# Fitting an antibody to a YopX domain protein

The surface this antibody covers spans helices rich in charged side chains, strands bearing tyrosines and a pair of lysines, and a glutamate at the end of the chain. It belongs to a YopX protein domain-containing protein from Bacteroidota.

Target sequence: MVRFTHLGTWGNPYSYRLEQNKSQITATYSKTDGLGGYQAGKRIEQGSKKMNLEKWNAVIEKMNSIDFWNIGTHDENIILDGEEWIFEALIDGRYHFITRNSPDHYDGKDFAELCDLVVHVYNE

Starting antibody Fv: VH: EVQLVESGGGLVQPGGSLRLSCAASEIIFSRYGFRWVRQAPGKGLEWVSDILRSGLTLYADSVKGRFSISRDNSKNTMYLQMSDLRAEDTAVYYCARRDVFPPPLLNVWGQGTTVTVSS VL: DIQMTQSPASLSASVGDRVTISCQASQDIDVNVNWYQHKPGRAPKLLIFDSSNLATGVPSRFSGSGSGTHFTLTISSLQPEDIATYYCLQKFGTSLTFGGGTKVEIK

In silico complex, binder last:
């Protein structure tokens, strides 16, 4: 399983979850009405669908290329009114997560590309 | 009101090059991915290329190795550099904004710019 | 690439008629289909995403359905402003593929 969660200061929280069960990938999104980082809201939107295995493999390949499992969970970068980007993976009993504040504005480009790829493969 | 305006279309010879631009107004350009879609005369729509907000790029097989998509967030502009142009690349080229919020995807498009590849 | 076969290529109907347009995918794509409306000289417009979800600002006379390999777009009561070419788009594969289009005209 992988999950990208986005907590924006000025927008509703949303998440994308990709789950592999053998050769079948299920993709789920959800959106809540709370403010990111302050309070969990009620679920106001969700969707679920099958996803192409090649898209899943592309996400896994991107994780490996950036050395996801060895990237530190937190860094010390804080941007006022920034966005919190959280990426989690649970694969073969191994769990890791990374959280960054607005990584698309820093040397967090590799992590930002991974998160962006998950959003892309779900929506397209 | 968000608007996308394509430019840089024109007449070009086979084997030639052309750069298309897509200028955005009244949006936070850096928050969005963008897409090129084309329509050849008398044909349907064809996806060409994407650039994500992170800068990650994707291409249709028909244009891989010949076309290059890029973005300049400081100018609110996306580009399509076309090289080794062929007659089958003759089309109206549309740019479109890719939403980052589920569920809407492509909800803002430009009016198109025409590329004609002819000798 | 996943192929989308769209039918009919064109149709003509009267104002108030129910119109149905079909797309057939070359493989099971679940609900990974969008529908677009394209009027000549104008930008394409998203109508339906993920087979059945109405996009914001689209009139409720538009609806979509289907999963697997067969998908439909329905206009419950055709209006003069609905004259356009309609396209399905598959988004299951790593490459995107539009259907060939359906041109809708008023009698």
């Amino acid at each position: 399983m992988v999950r990208f969660t986005h907590l924006g200061t000025w927008g509703n929280p949303y998440s994308y979850r990709l789950e592999q069960n053998k050769s079948q990938i299920t993709a789920t999104y959800s959106k809540t009405d709370g403010l990111g980082g302050y309070q969990a809201g009620k679920r106001i939107e969700q969707g679920s669908k099958k996803m192409n295995l090649e898209k899943w493999n592309a996400v896994i390949e991107k994780m490996n290329s950036i050395d996801f499992w060895n990237i530190g969970t937190h860094d010390e970068n804080i941007i006022l009114d920034g966005e919190e980007w959280i990426f989690e993976a649970l694969i073969d009993g191994r769990y890791h997560f990374i959280t960054r504040n607005s990584p698309d504005h820093y040397d967090g480009k590799d992590f930002a590309e991974l998160c962006d790829l998950v959003v892309h493969v779900y929506n397209e | 009101e968000v608007q996308l305006v394509e430019s840089g279309g024109g007449l070009v010879q086979p084997g030639g090059s052309l750069r298309l631009s897509c200028a955005a107004s009244e949006i936070i350009f850096s928050r969005y991915g963008f897409r090129w879609v084309r329509q050849a005369p008398g044909k349907g729509l064809e996806w060409v290329s994407d650039i994500l907000r992170s800068g990650l790029t994707l291409y249709a097989d028909s244009v891989k190795g010949r076309f290059s998509i890029s973005r300049d967030n400081s100018k609110n502009t996306m580009y399509l550099q076309m090289s080794d142009l062929r007659a089958e690349d003759t089309a109206v080229y549309y740019c479109a904004r890719r939403d980052v919020f589920p569920p809407p995807l492509l909800n803002v498009w430009g009016q198109g710019t025409t590329v004609t590849v002819s000798s | 690439d996943i192929q989308m076969t769209q039918s009919p290529a064109s149709l003509s109907a009267s104002v108030g008629d129910r119109v149905t347009i079909s797309c057939q995918a070359s493989q099971d794509i679940d609900v990974n289909v969008n529908w677009y409306q394209h009027k000549p000289g104008r930008a394409p417009k998203l109508l339906i995403f993920d087979s059945s979800n109405l996009a914001t600002g689209v009139p409720s006379r538009f609806s979509g359905s289907g999963s697997g390999t067969h998908f439909t777009l329905t206009i419950s009561s055709l209006q003069p402003e609905d004259i356009a070419t309609y396209y399905c788009l598959q988004k299951f594969g790593t490459s995107l593929t539009f259907g060939g289009g359906t041109k809708v005209e008023i009698k």

Every structure and change in binding here comes from computation, with nothing measured at the bench.

Antibody residues are marked HC (heavy chain) or LC (light chain), and unmarked residues belong to the target. Numbering runs sequentially along each chain, without an antibody numbering scheme. Each candidate is built on and compared with the template, the best design so far.

## LC F92V/L96T

Does LC F92V/L96T weaken or strengthen the predicted grip? It weakens it. LC F92 rests against M51 and N52 and makes a backbone hydrogen bond to K55, whereas the smaller valine keeps only N52. Threonine at LC 96 still meets E124, but LC D30 lets go of K50. Losing the aromatic ring is a plausible cause, though the mutations are not tested separately.

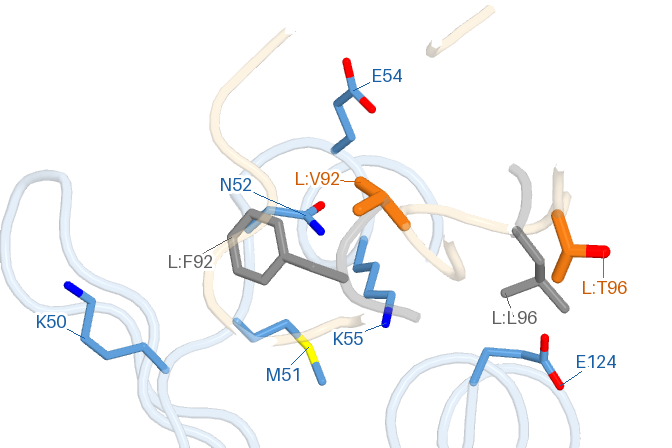
LC F92V/L96T near M51, N52, K55 and E124, with old side chains gray, new ones orange and target residues blue. In every panel, a dashed line is a polar contact in that particular model; the text follows the consensus of the predictions, so the two can differ.

## HC S54N and LC N32H

Is HC S54N with LC N32H predicted to improve on the template? No, it is a large step backward. In the template, HC S54 nestles against A112, E113 and D116, while LC N32 hydrogen-bonds to K49 and the K50 backbone. Larger side chains may crowd either spot, but the candidate cannot be placed reliably, so its contacts are unknown.

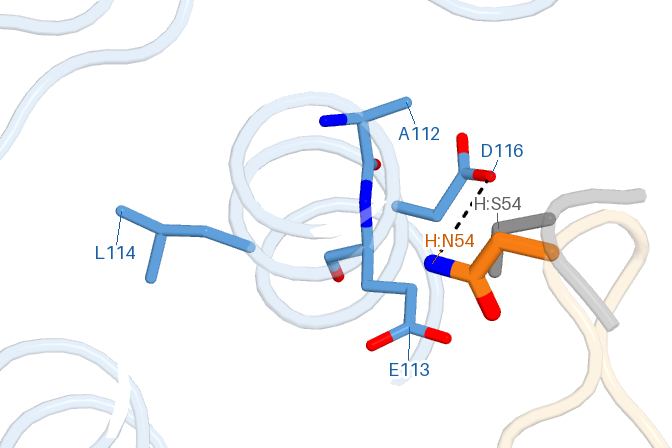
HC S54N beside A112, E113 and D116.

## LC D30Y

What does LC D30Y do to binding? Predicted binding becomes far weaker. The aspartate lies against K50 and hydrogen-bonds to its backbone, and with tyrosine no dependable arrangement emerges. A small acid probably suits this lysine-rich strand better than a bulky, neutral ring.

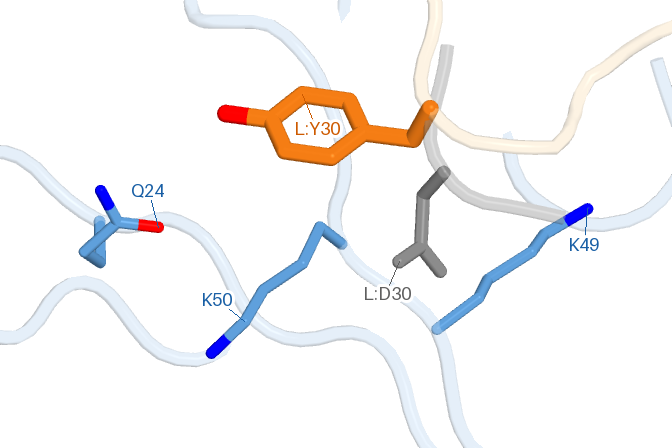
LC D30Y with Q24, K49 and K50.

## LC T94L

Does LC T94L retain less affinity than the template? No, it is predicted to hold more. Threonine only grazes E54 and K55, while leucine settles against both and adds a backbone hydrogen bond to E54, although LC F92 loses its bond to K55. Charged side chains have hydrocarbon stems, which likely give leucine a surface to cover. This candidate becomes the template.

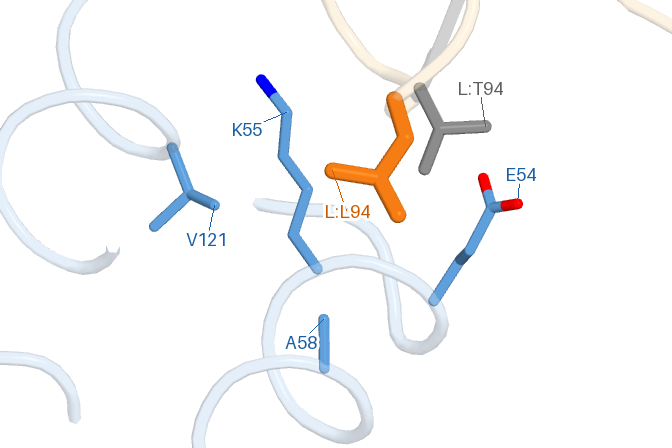
LC T94L near E54, K55, A58 and V121.

## HC S54A/V100P

Does HC S54A/V100P reduce affinity? No, it raises the computed affinity. Alanine gives up serine's side-chain hydrogen bond to D116 but keeps the backbone one and fits against A112 and E113. HC V100 only brushes V119, and proline has no consistent contact there. Nearby, HC P102 gains a backbone hydrogen bond to K31, and HC R98 trades a hydrogen bond to H120 for a salt bridge with E124. Proline may help shape the loop, but neither mutation can claim the gain alone. Both carry forward.

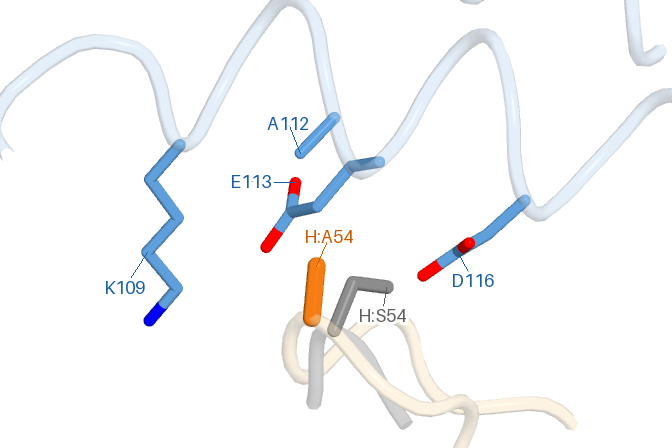
HC S54A beside A112, E113 and D116.

## HC D50E and LC V31L

Does HC D50E with LC V31L loosen or tighten the modelled grip? It loosens it. Each side chain grows by one carbon and keeps its partner, H120 for HC 50 and K49 for LC 31. HC L56 slips off E113, but other packing appears, so the contacts offer no clear explanation.

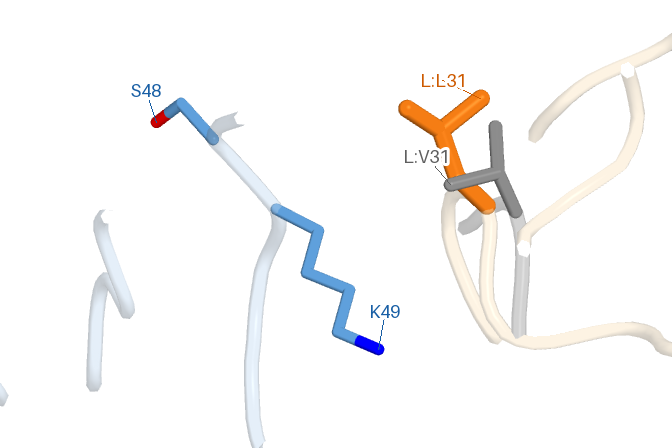
LC V31L next to S48 and K49.

## HC P104I and LC V31T

Is HC P104I with LC V31T expected to be an improvement? No, it is roughly equal. Isoleucine keeps proline's contact with N123 and also reaches V119, while threonine largely withdraws from K49. HC R98 switches from E124 back to H120. Gains and losses may cancel, and the template stays.

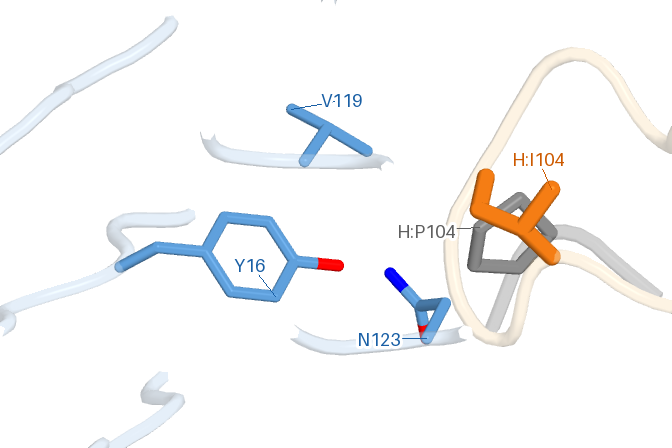
HC P104I with Y16, V119 and N123.

## HC R53P and LC G93S

What consequence does HC R53P with LC G93S have? Binding is predicted to become stronger. The arginine leans on W85, whereas proline sits against D116. LC 93 only skims the target as either glycine or serine, and HC R98 loses its salt bridge with E124. Both mutations restrict backbone freedom, which might steady their loops, but the contacts do not settle the cause. The pair joins the template.

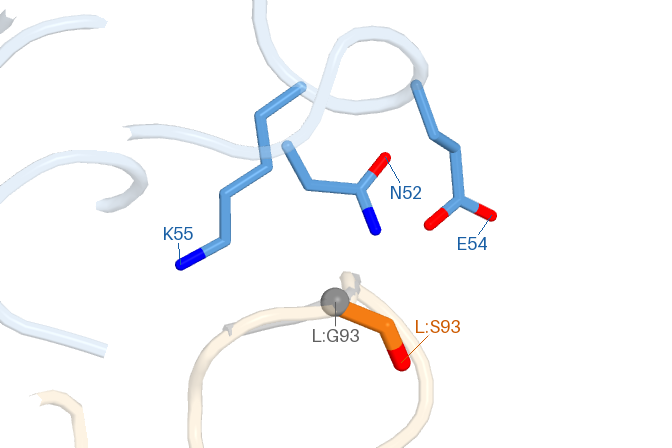
LC G93S near N52, E54 and K55.

## HC P103A

Does HC P103A leave the antibody with less affinity? No, predicted affinity is about the same. Proline hardly reaches E45, and alanine finds no lasting partner. Neighboring contacts reshuffle, suggesting a loop that can absorb the change. The template keeps its proline.

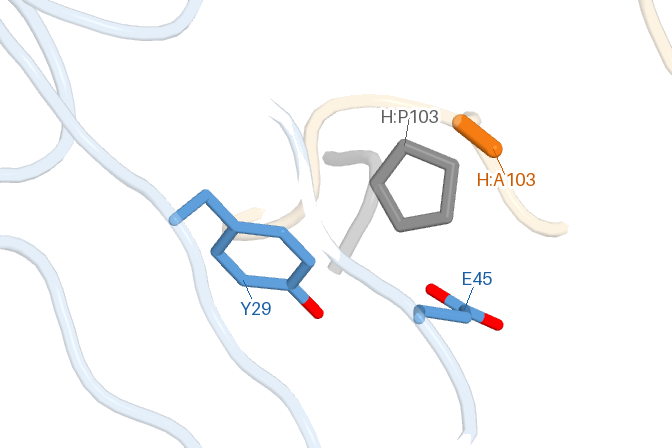
HC P103A beside Y29 and E45.

## HC L58F

Does HC L58F lower the expected affinity? No, it leaves it essentially as is. Phenylalanine keeps leucine's contact with H120 and extends to L117, while LC F92 loses touch with K50. The ring apparently fits without adding much, and it is not adopted.

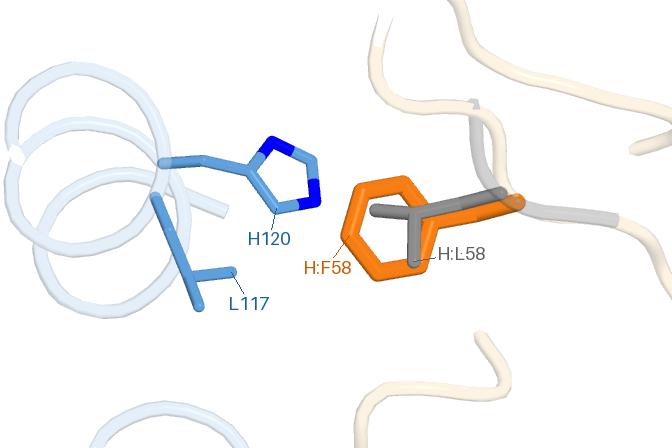
HC L58F with L117 and H120.

## HC L52Y/F101P

Does HC L52Y/F101P weaken or strengthen the computed grip? It weakens it greatly. Leucine spans D116 and H120, but tyrosine keeps only H120. HC P53 also leaves D116, and HC R31 loses its salt bridge with E83. Proline at HC 101 reaches Y14, Y16 and V119, although the template's phenylalanine has no stable contact. Tyrosine may be too bulky against the helix, or proline may distort its loop.

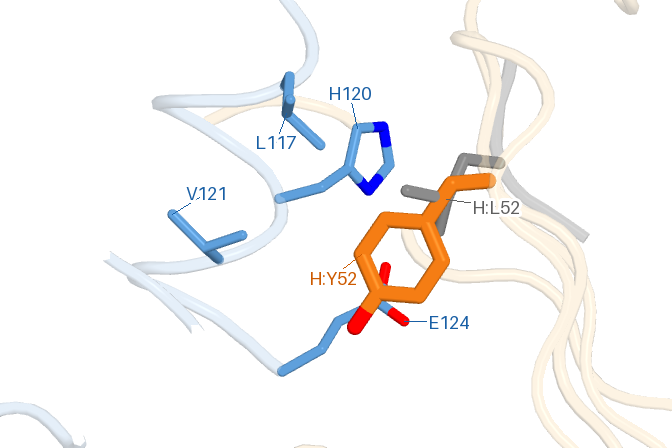
HC L52Y near L117, H120, V121 and E124, with the old binder laid onto the new pose.

## HC R31K/L106K

Is HC R31K/L106K predicted to beat the template? No, the two are about level. Lysine at HC 31 preserves the salt bridge with E83, suggesting that either positive side chain serves. HC 106 goes from a glancing touch on E124 to no steady contact. Neither mutation is kept.

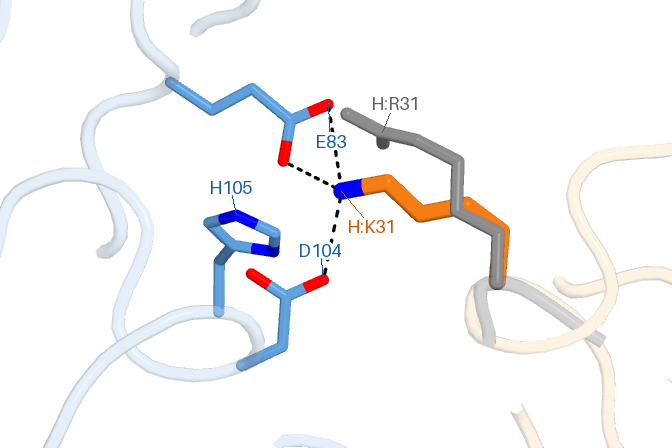
HC R31K with E83, D104 and H105.

## LC D30Y/D50S

How does LC D30Y/D50S affect binding? Modelled binding becomes weaker. Tyrosine still touches K50 but lacks aspartate's hydrogen bond to its backbone, and serine forfeits the salt bridge from LC D50 to K49. The bridge between LC D28 and K50 goes too. As with LC D30Y alone, the lysines appear to prefer acidic partners.

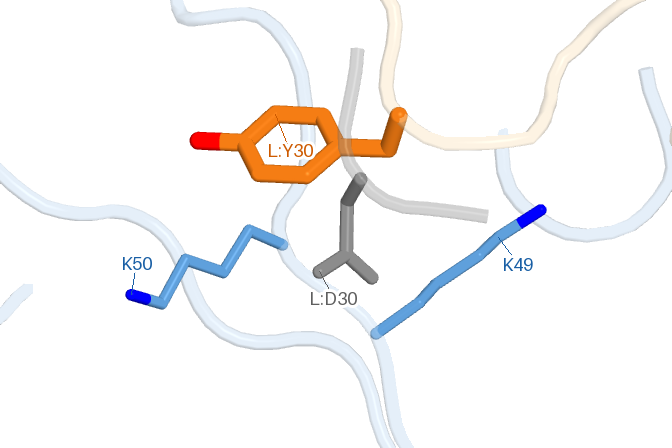
LC D30Y next to K49 and K50.

## LC D28W/L94Q

Does LC D28W/L94Q retain less affinity than the template? Yes, it is predicted to retain far less. Tryptophan lies against K50 but cannot replace aspartate's salt bridge. Glutamine keeps the backbone hydrogen bond to E54 yet loses leucine's packing against E54 and K55. Either loss, or both, could account for the drop.

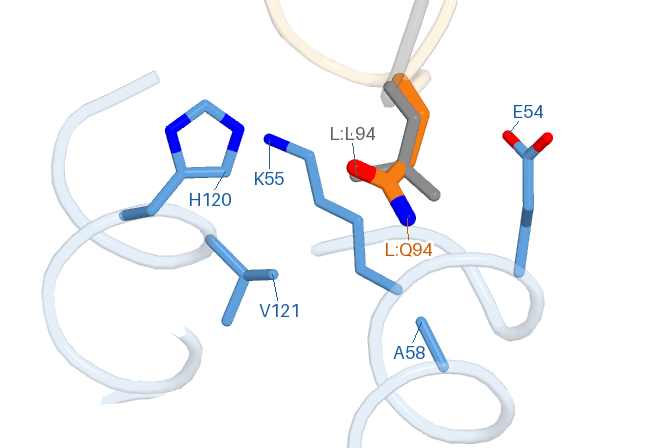
LC L94Q near E54, K55, A58 and V121.

## HC R31K/P102A

Does HC R31K/P102A reduce affinity? No, the computed affinity holds about steady. Lysine again pairs with E83. HC P102 contacts Y14, Y16 and Y29 and makes a backbone hydrogen bond to K31, while alanine keeps Y29 and bonds through its backbone to Y16. That bond may offset the lost packing. The template stays.

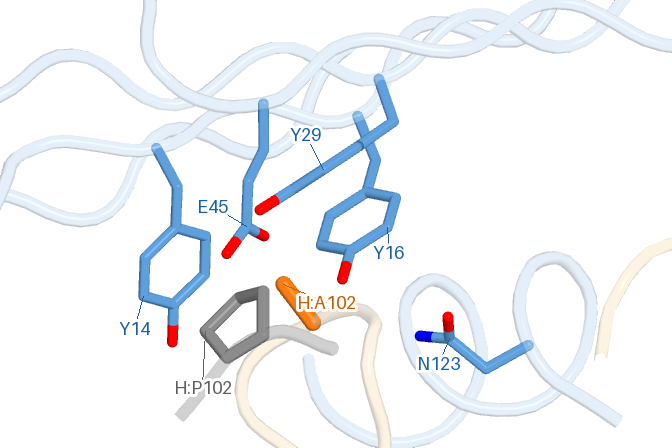
HC P102A among Y14, Y16 and Y29.

## What this target wants

The best design carries HC R53P/S54A/V100P and LC G93S/T94L. It is predicted to bind far better than the starting antibody, with a confidently modelled interface.

Final sequence: VH: EVQLVESGGGLVQPGGSLRLSCAASEIIFSRYGFRWVRQAPGKGLEWVSDILPAGLTLYADSVKGRFSISRDNSKNTMYLQMSDLRAEDTAVYYCARRDPFPPPLLNVWGQGTTVTVSS VL: DIQMTQSPASLSASVGDRVTISCQASQDIDVNVNWYQHKPGRAPKLLIFDSSNLATGVPSRFSGSGSGTHFTLTISSLQPEDIATYYCLQKFSLSLTFGGGTKVEIK

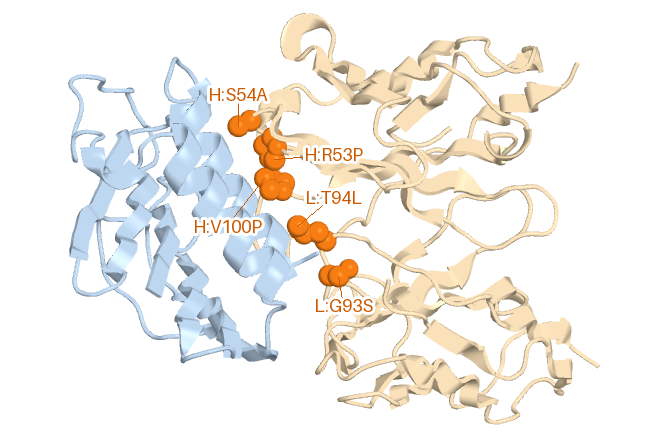
The final complex, with the target pale blue, the binder pale orange and side chains that differ from the start as orange spheres.

Around K49 and K50, the predictions favor acids at LC 28, 30 and 50, supported by hydrogen bonds from LC N32. From M51 to K55 they favor substantial nonpolar side chains, namely phenylalanine at LC 92 and leucine at LC 94, the only gain traced to a single mutation.

Along the helix from A112 to H120, the preferred surface combines compact HC P53 and HC A54 with leucines at HC 52, 56 and 58, the last of which also accepts phenylalanine. Positive side chains at HC 31 and 35 pair with E83 and E124, and HC 102 to 104 tolerate the nonpolar replacements tried.

The predictions argue against removing the acids that face the lysines, especially for bulky aromatics. On the less certain evidence of paired mutations, they also discourage enlarging HC 52 or 54, shrinking LC 92 and making LC 94 polar again.